A patch of exposed hydrophobic side chains bordered by charged ones poses a double problem for a binder, which has to cover the nonpolar surface while leaving the neighbouring arginines and glutamates with water or a suitable partner. The site considered here, formed from strands and loops of a beta/gamma crystallin from Cognatiyoonia, was of this kind, and the binder was a nanobody. All structures and binding outcomes described below were computed predictions, and none came from an experiment.

Target sequence: MFKALIVAAGLVPTLAIAEEWTPLFEDAAIQEALADRTVRYDALTFQIFGAAGDTQYITERASEGRWAARGGQYCSVWPPSDVWTCYDFAVSGNSVRFIGTDRSVSVGTYEE

Starting nanobody sequence: EVQLVESGGGLVQAGGSLRLSCVASGIDISDDILAWYRQPPGNERDWVATIFETYTMYADSVKGRFTVSRDNAKNTLYLQMNSLEPEDTATYYCWDNLAKIWGQGTLVTVSS

Predicted starting complex, target first:
Amino acid sequence: MFKALIVAAGLVPTLAIAEEWTPLFEDAAIQEALADRTVRYDALTFQIFGAAGDTQYITERASEGRWAARGGQYCSVWPPSDVWTCYDFAVSGNSVRFIGTDRSVSVGTYEE
Amino acid sequence: EVQLVESGGGLVQAGGSLRLSCVASGIDISDDILAWYRQPPGNERDWVATIFETYTMYADSVKGRFTVSRDNAKNTLYLQMNSLEPEDTATYYCWDNLAKIWGQGTLVTVSS
Repeated sequence: MFKALIVAAGLVPTLAIAEEWTPLFEDAAIQEALADRTVRYDALTFQIFGAAGDTQYITERASEGRWAARGGQYCSVWPPSDVWTCYDFAVSGNSVRFIGTDRSVSVGTYEE
Repeated sequence: EVQLVESGGGLVQAGGSLRLSCVASGIDISDDILAWYRQPPGNERDWVATIFETYTMYADSVKGRFTVSRDNAKNTLYLQMNSLEPEDTATYYCWDNLAKIWGQGTLVTVSS
């Protein structure tokens, strides 16, 4: 005699279970996710991404830099430095996440 | 002296509109990051909207209903509030993020 515990408790979320963060590993996908977008990190901190690779990081003052999708990462450079720094990039709904090699995490939301 | 002065608050019925003004004197706000905050009765001051150049950002609770703008010739920040709800009842403050100054506040009361 077997138990027909088929009552799948519908509990099983029909949700795409891995919906929390979707990493992007292709340059074109990262470019499409960021080009001509504004990302807000908090009430007074945000970043503007130009499709031509220009970017501004705005806090109390604006900093101007360059960005590119390279090798499946988001990369940026901020004068006077000429060193490009790269981050793993992921999305979740209206949110984006940058993960540094030091495992620092920056999370923002798209602003239109 | 340097100050921000809010005006335009008052009593309005739900579904109504108000336009708040924040006039700056003693400083030029044209290139500053400017914001509106509000403090509901008995609560903390909450962020509402931010403007920098042509970029505008809004709290989720007001998005689509409120519009922040400025008139540099009048050295004035505006908040157009449409489709007002009782939950929008608060004292509204303007903030200059470079100068680190608040206005005195203007009370908005939304009756049902």

Residues were numbered sequentially along each chain, without an antibody numbering scheme. In the starting model, the nanobody's CDR2 lay across target Phe46, Ile48 and Ile58, while CDR1 reached Ile58 and Glu60, and CDR3 met Leu44 and Glu60. From the nanobody's framework, Trp47 rested against target Arg40 and Ala43, and Lys63 formed a salt bridge with target Glu111. Every mutation was made in the binder, and each design was compared with its parent, the best design up to that point.

The first design changed phenylalanine 52 to leucine and tyrosine 58 to isoleucine, and the computed effect on binding was strongly negative. In the parent, Phe52 of CDR2 sat against target Phe46, Ile58 and Ala62, whereas Tyr58 only grazed target Arg40 and Glu111. The variant could not be placed reliably on the target. Leucine is hydrophobic but lacks a broad, flat ring, so it may have covered this patch poorly, although the mutation at 58 could also have been responsible.

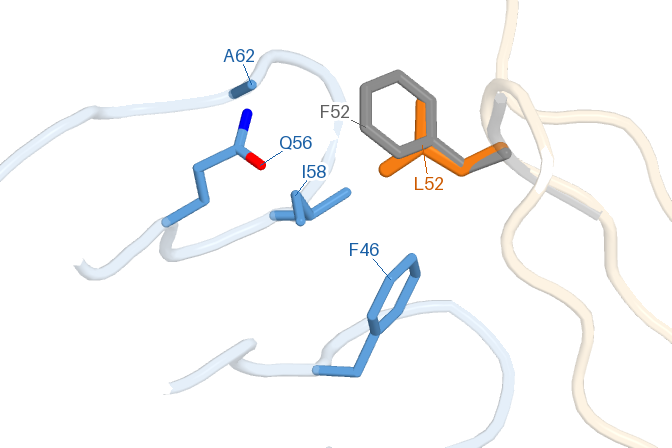
Phenylalanine 52 to leucine, laid onto the parent's pose, with the old side chain in gray, the new one in orange, and target Phe46, Gln56, Ile58 and Ala62 in blue. In every panel, a dashed line is a polar contact in that particular model; the text counts only contacts that most of the models share.

The design with tyrosine 55 to alanine fell far short of the parent in predicted binding. This CDR2 tyrosine had leaned on target Ile48, and without it the model found no dependable binding arrangement. Since alanine retains only a methyl group, the likely lesson was that position 55 needed enough bulk to reach the hydrophobic strand surface.

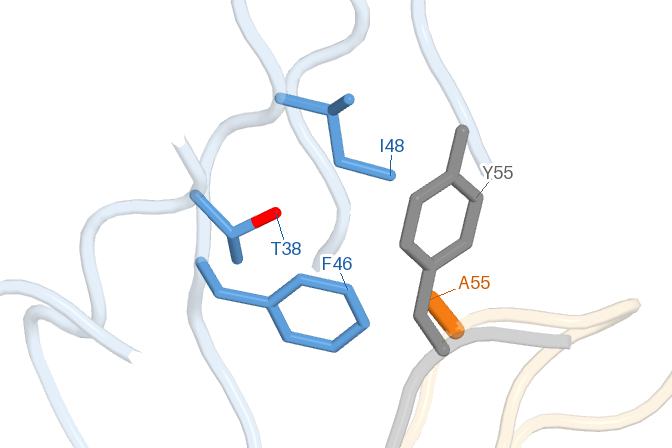
Tyrosine 55 to alanine, with target Thr38, Phe46 and Ile48.

Changing tyrosine 55 to phenylalanine together with methionine 57 to tyrosine was predicted to weaken binding severely. Tyr55 had contacted target Ile48, and Met57, also in CDR2, had lain among target Arg40, Phe46 and Glu111. The new complex was too uncertain for its contacts to be read. One position lost a hydroxyl while the other traded a flexible chain for a rigid, hydroxyl-bearing ring, and either change might have spoiled the fit.

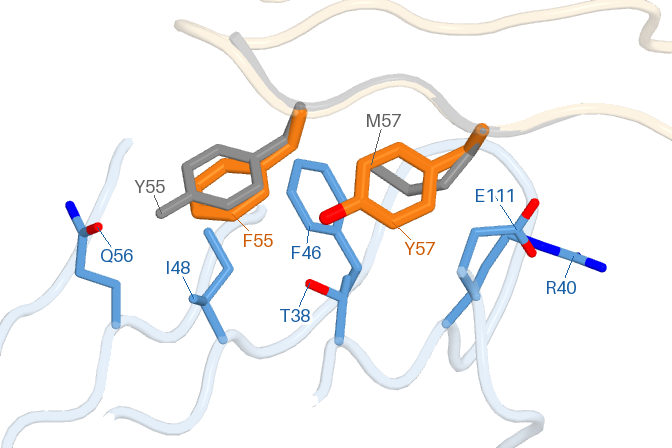
Methionine 57 to tyrosine and tyrosine 55 to phenylalanine, overlaid on the parent's pose near target Thr38, Arg40, Phe46, Ile48, Gln56 and Glu111.

Modelling suggested that, on mutation of isoleucine 33 to lysine and tyrosine 58 to arginine, the binder lost much of its affinity. Ile33 of CDR1 had nestled against target Ile58 and Glu60, with Tyr58 at the fringe near target Arg40 and Glu111. Although each new positive charge had a glutamate in its vicinity, no convincing complex emerged. The cost of holding lysine beside a hydrophobic residue, or arginine beside another arginine, may have outweighed any attraction.

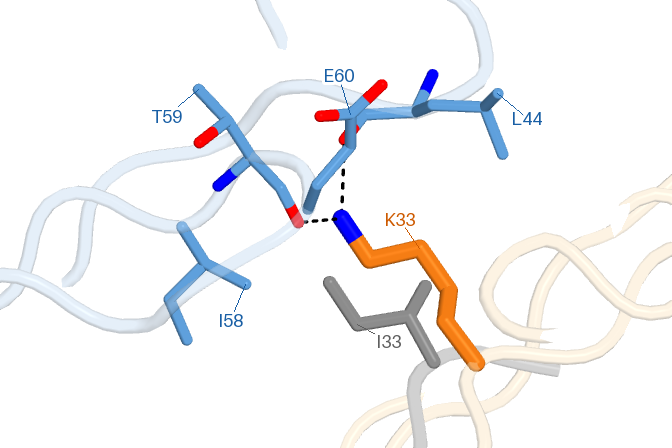
Isoleucine 33 to lysine, with target Leu44, Ile58, Thr59 and Glu60.

According to the model, isoleucine 33 to tyrosine combined with phenylalanine 52 to tyrosine probably lowered affinity a great deal. Both original side chains had touched target Ile58, and the variant's position on the target was left unresolved. Enlarging two residues that converged on the same spot could have crowded it, but this pair alone could not show whether both tyrosines were harmful.

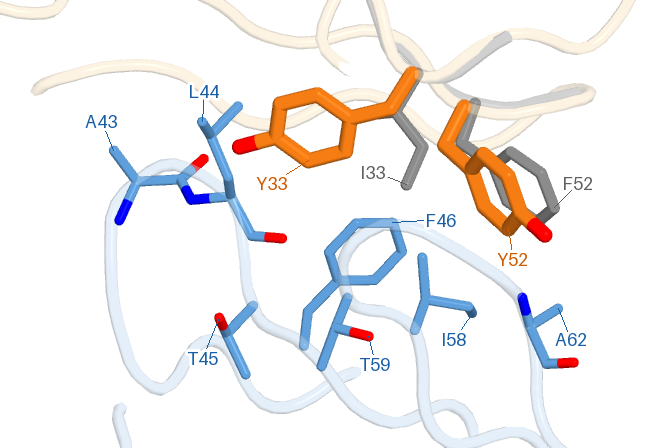
Isoleucine 33 to tyrosine and phenylalanine 52 to tyrosine, laid onto the parent's pose, with target residues including Leu44, Phe46, Ile58 and Ala62.

With tyrosine 55 to arginine and asparagine 97 to arginine, the binder was expected to grip the target far more loosely than the parent did. Tyr55 had met target Ile48, and Asn97 of CDR3 had met target Leu44. The variant gave no trustworthy structure of the complex. Both partners were aliphatic, so they presumably offered little compensation for stripping water from a charged guanidinium group.

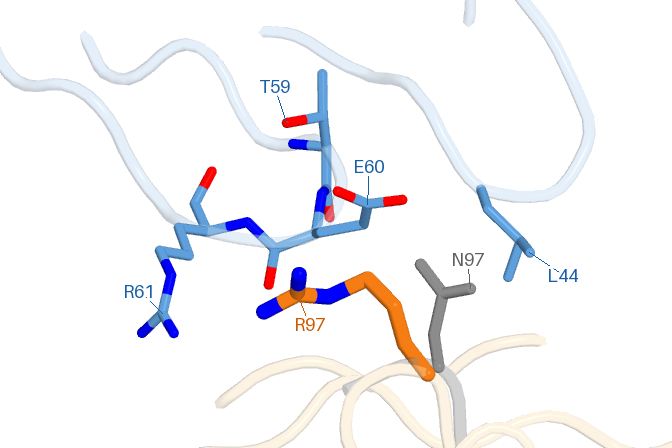
Asparagine 97 to arginine, overlaid on the parent's pose beside target Leu44, Thr59, Glu60 and Arg61.

For phenylalanine 52 to tyrosine paired with tyrosine 58 to phenylalanine, the computed effect on binding was positive, and this design became the parent. Tyr52 kept the old ring's contacts with target Phe46, Ile58 and Ala62, and Phe58 remained at the margin of target Arg40 and Glu111. Binder Lys63 also came close to the like charge of target Arg40, so the contacts did not explain the gain. Tyrosine was evidently acceptable at 52, however, which cast suspicion on Tyr33 in the earlier double tyrosine design.

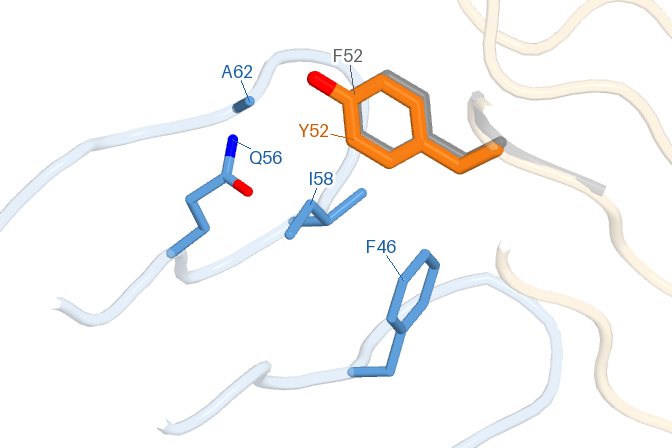
Phenylalanine 52 to tyrosine, with target Phe46, Gln56, Ile58 and Ala62.

The threonine 50 to tyrosine design greatly underperformed its parent in predicted binding. Thr50 of CDR2 had made a hydrogen bond to the backbone of target Ala43, and after the mutation the binder had no well-defined placement. A bond to the backbone demands a particular distance and angle. Tyrosine carries its hydroxyl much farther out than threonine, so it probably lost that geometry while also taking up too much room.

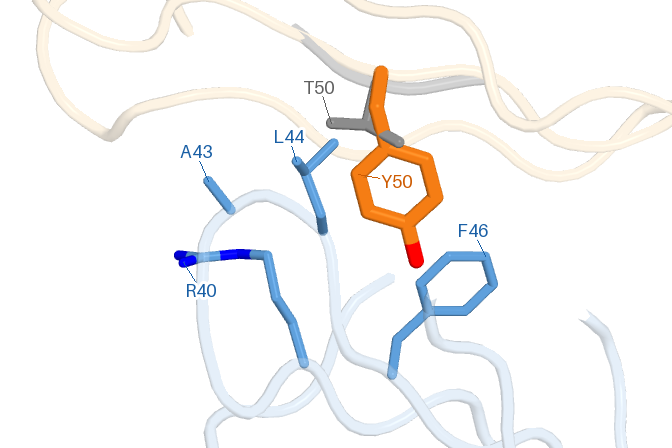
Threonine 50 to tyrosine, laid onto the parent's pose near target Arg40, Ala43, Leu44 and Phe46.

Mutating tryptophan 95 to valine was predicted to weaken binding sharply. In this parent, Trp95 of CDR3 only brushed target Leu44, yet the valine variant could not be positioned with confidence. So light a contact did not account for the loss. The large indole may also have supported the shape of the nanobody's own binding face.

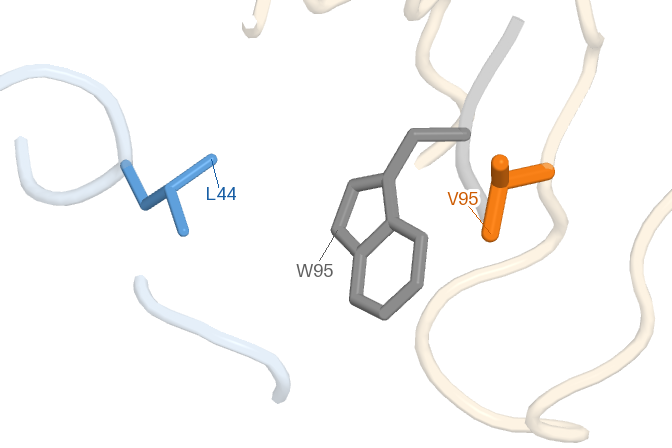
Tryptophan 95 to valine, with target Leu44.

Modelling indicated that, after lysine 100 to methionine, the binder lost affinity. Lys100 of CDR3 had formed a salt bridge with target Glu60, whereas Met100 made no persistent contact with the target. Methionine has a similarly long, flexible chain but no charge, which suggested that the amino group was the useful part.

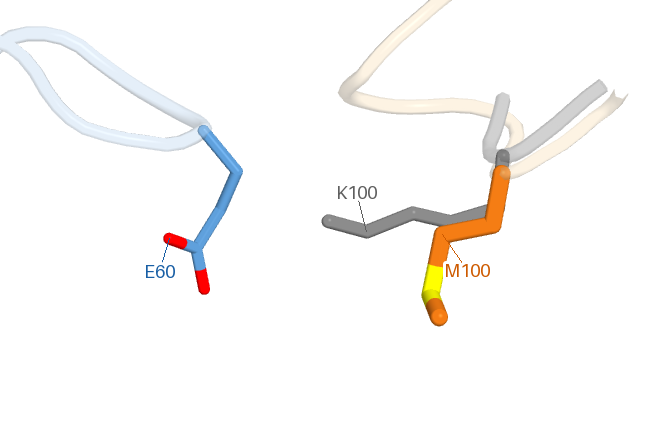
Lysine 100 to methionine, with target Glu60.

By the model's estimate, methionine 57 to phenylalanine probably raised affinity, and it was carried forward. Phe57 preserved the contacts with target Arg40, Phe46 and Glu111 and extended to Thr38. Elsewhere, binder Tyr55 gained contact with target Phe46, while binder Asn97 lost a hydrogen bond to the backbone of target Thr59. A flat ring suits both an aromatic neighbour and the face of an arginine, and the fuller packing plausibly outweighed the lost bond.

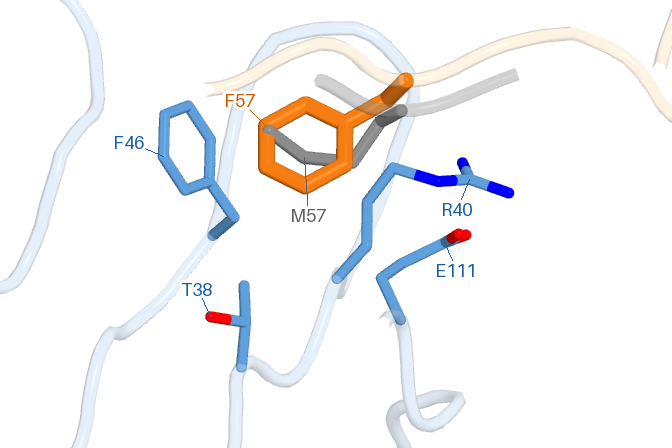
Methionine 57 to phenylalanine, with target Thr38, Arg40, Phe46 and Glu111.

Once isoleucine 33 to valine and tyrosine 55 to leucine were introduced, the binder was expected to hold the target much more tightly, and this design became the parent. Ile33 had pressed against target Ile58, Thr59 and Glu60, but the shorter Val33 only skimmed Leu44, Ile58 and Thr59. Leu55 retained the contacts with target Phe46 and Ile48, so a ring was not required there. In CDR3, Asn97 gained contact with target Glu60 as Lys100 lost its salt bridge to it. Smaller hydrophobic side chains may have let the surfaces settle together better, though neither mutation could be credited alone.

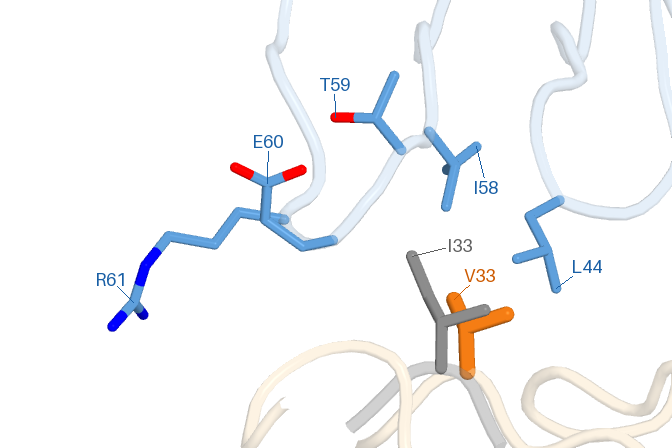
Isoleucine 33 to valine, with target Leu44, Ile58, Thr59, Glu60 and Arg61.

Tyrosine 52 to methionine with leucine 98 to histidine was computed to be strongly unfavourable for binding. Tyr52 had covered target Phe46 and Ile58, and Leu98 of CDR3 had lain along target Glu60 and Arg61. No reliable arrangement was found for the variant. Removing the ring at 52 had again coincided with a large loss, although the more polar histidine might also have fitted poorly against the hydrocarbon stems of those charged residues.

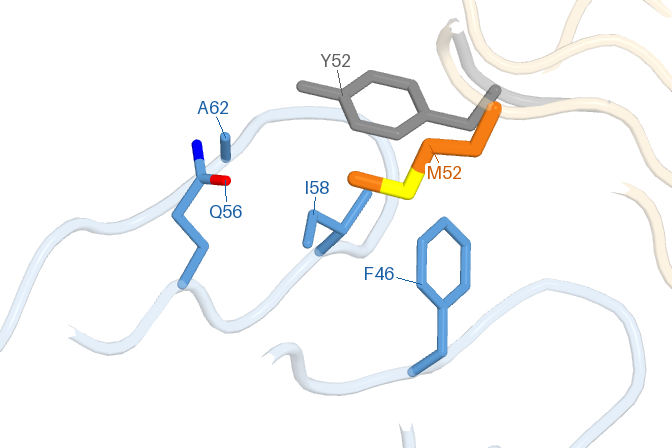
Tyrosine 52 to methionine, overlaid on the parent's pose with target Phe46, Gln56, Ile58 and Ala62.

The design carrying phenylalanine 57 to leucine and asparagine 97 to aspartate trailed far behind the parent in predicted binding. Leu57 still met target Arg40, Phe46 and Glu111 but no longer reached Thr38, which binder Leu55 now touched. Asp97 stayed against target Leu44 and Glu60 and added a hydrogen bond to the Glu60 backbone, and the salt bridge from binder Lys100 returned. Losing the ring, or setting a carboxylate beside a glutamate, may have cost more than these new interactions supplied.

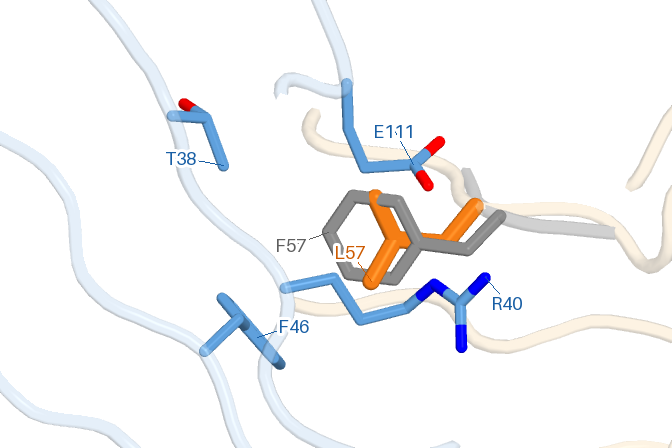
Phenylalanine 57 to leucine, with target Thr38, Arg40, Phe46 and Glu111.

Changing leucine 55 to tyrosine along with leucine 98 to isoleucine was predicted to weaken binding. Tyr55 contacted target Phe46 and Ile48, as leucine had. Ile98 kept target Glu60 but lost Arg61, while binder Lys100 regained its salt bridge to Glu60. Isoleucine branches closer to the backbone and may have matched this loop less well, but the restored bulk at 55 was an equally possible cause.

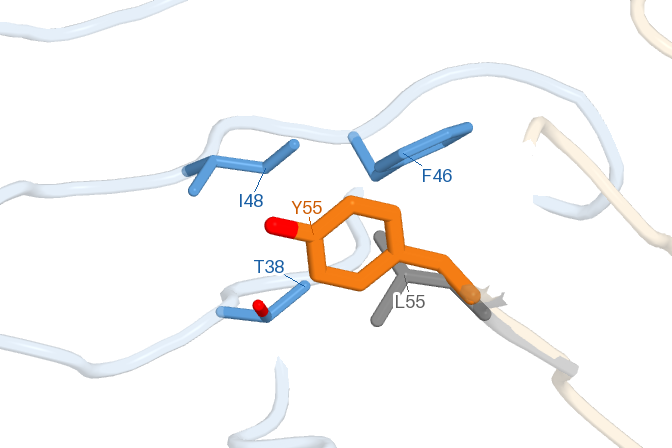
Leucine 55 to tyrosine, with target Thr38, Phe46 and Ile48.

Modelling suggested that, on mutation of lysine 100 to isoleucine, the binder's affinity fell. Lys100 made only glancing contact with target Glu60 in this parent, and Ile100 found no lasting partner. Together with the methionine result, this implied that a positive charge near that glutamate helped even without a stable salt bridge.

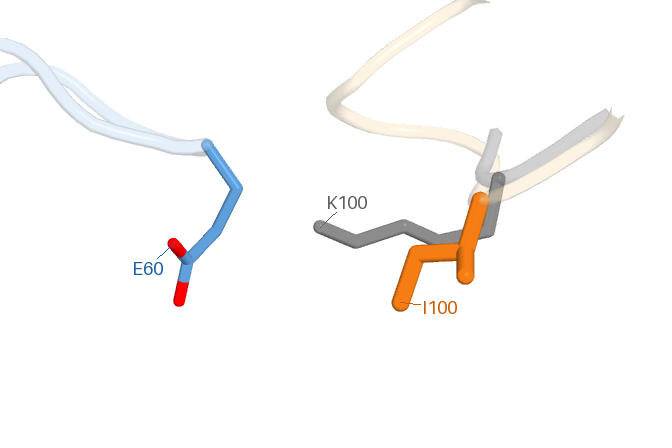
Lysine 100 to isoleucine, with target Glu60.

The best design overall combined isoleucine 33 to valine, phenylalanine 52 to tyrosine, tyrosine 55 to leucine, methionine 57 to phenylalanine and tyrosine 58 to phenylalanine. It was predicted to bind far better than the starting nanobody, and its interface was modelled with confidence.

Final nanobody sequence: EVQLVESGGGLVQAGGSLRLSCVASGIDISDDVLAWYRQPPGNERDWVATIYETLTFFADSVKGRFTVSRDNAKNTLYLQMNSLEPEDTATYYCWDNLAKIWGQGTLVTVSS

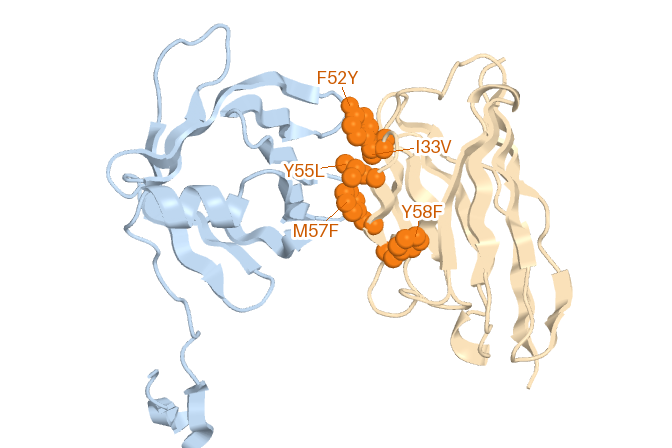
The whole final complex, with the target in pale blue, the binder in pale orange, and the side chains that differ from the start as orange spheres.

The predictions favoured a binder that surrounded target Phe46 with well-fitted, largely hydrophobic CDR2 side chains. This meant an aromatic ring at 52 extending to target Ile58, leucine at 55 reaching target Ile48, and phenylalanine at 57 spanning target Thr38, Arg40 and Glu111. Of these, only the gain at 57 was isolated by a single mutation. Beside this core, the favoured binder kept the small Thr50 bonded to the backbone of target Ala43, and Trp47 against target Arg40 and Ala43. Its CDR3 placed Trp95 and Asn97 on target Leu44, Leu98 along target Glu60 and Arg61, and a lysine at 100 near Glu60, while CDR1 carried a compact hydrophobic residue at 33.

The predictions argued most directly against cutting 55 back to alanine or 95 to valine, putting a bulky ring at 50, and removing the charge at 100. Less directly, because the mutations came in pairs, they disfavoured losing the rings at 52 or 57, enlarging 33, and introducing charges against the hydrophobic patch. Extra polar contacts did not guarantee better predicted binding, and were best sought only where they left the nonpolar fit intact.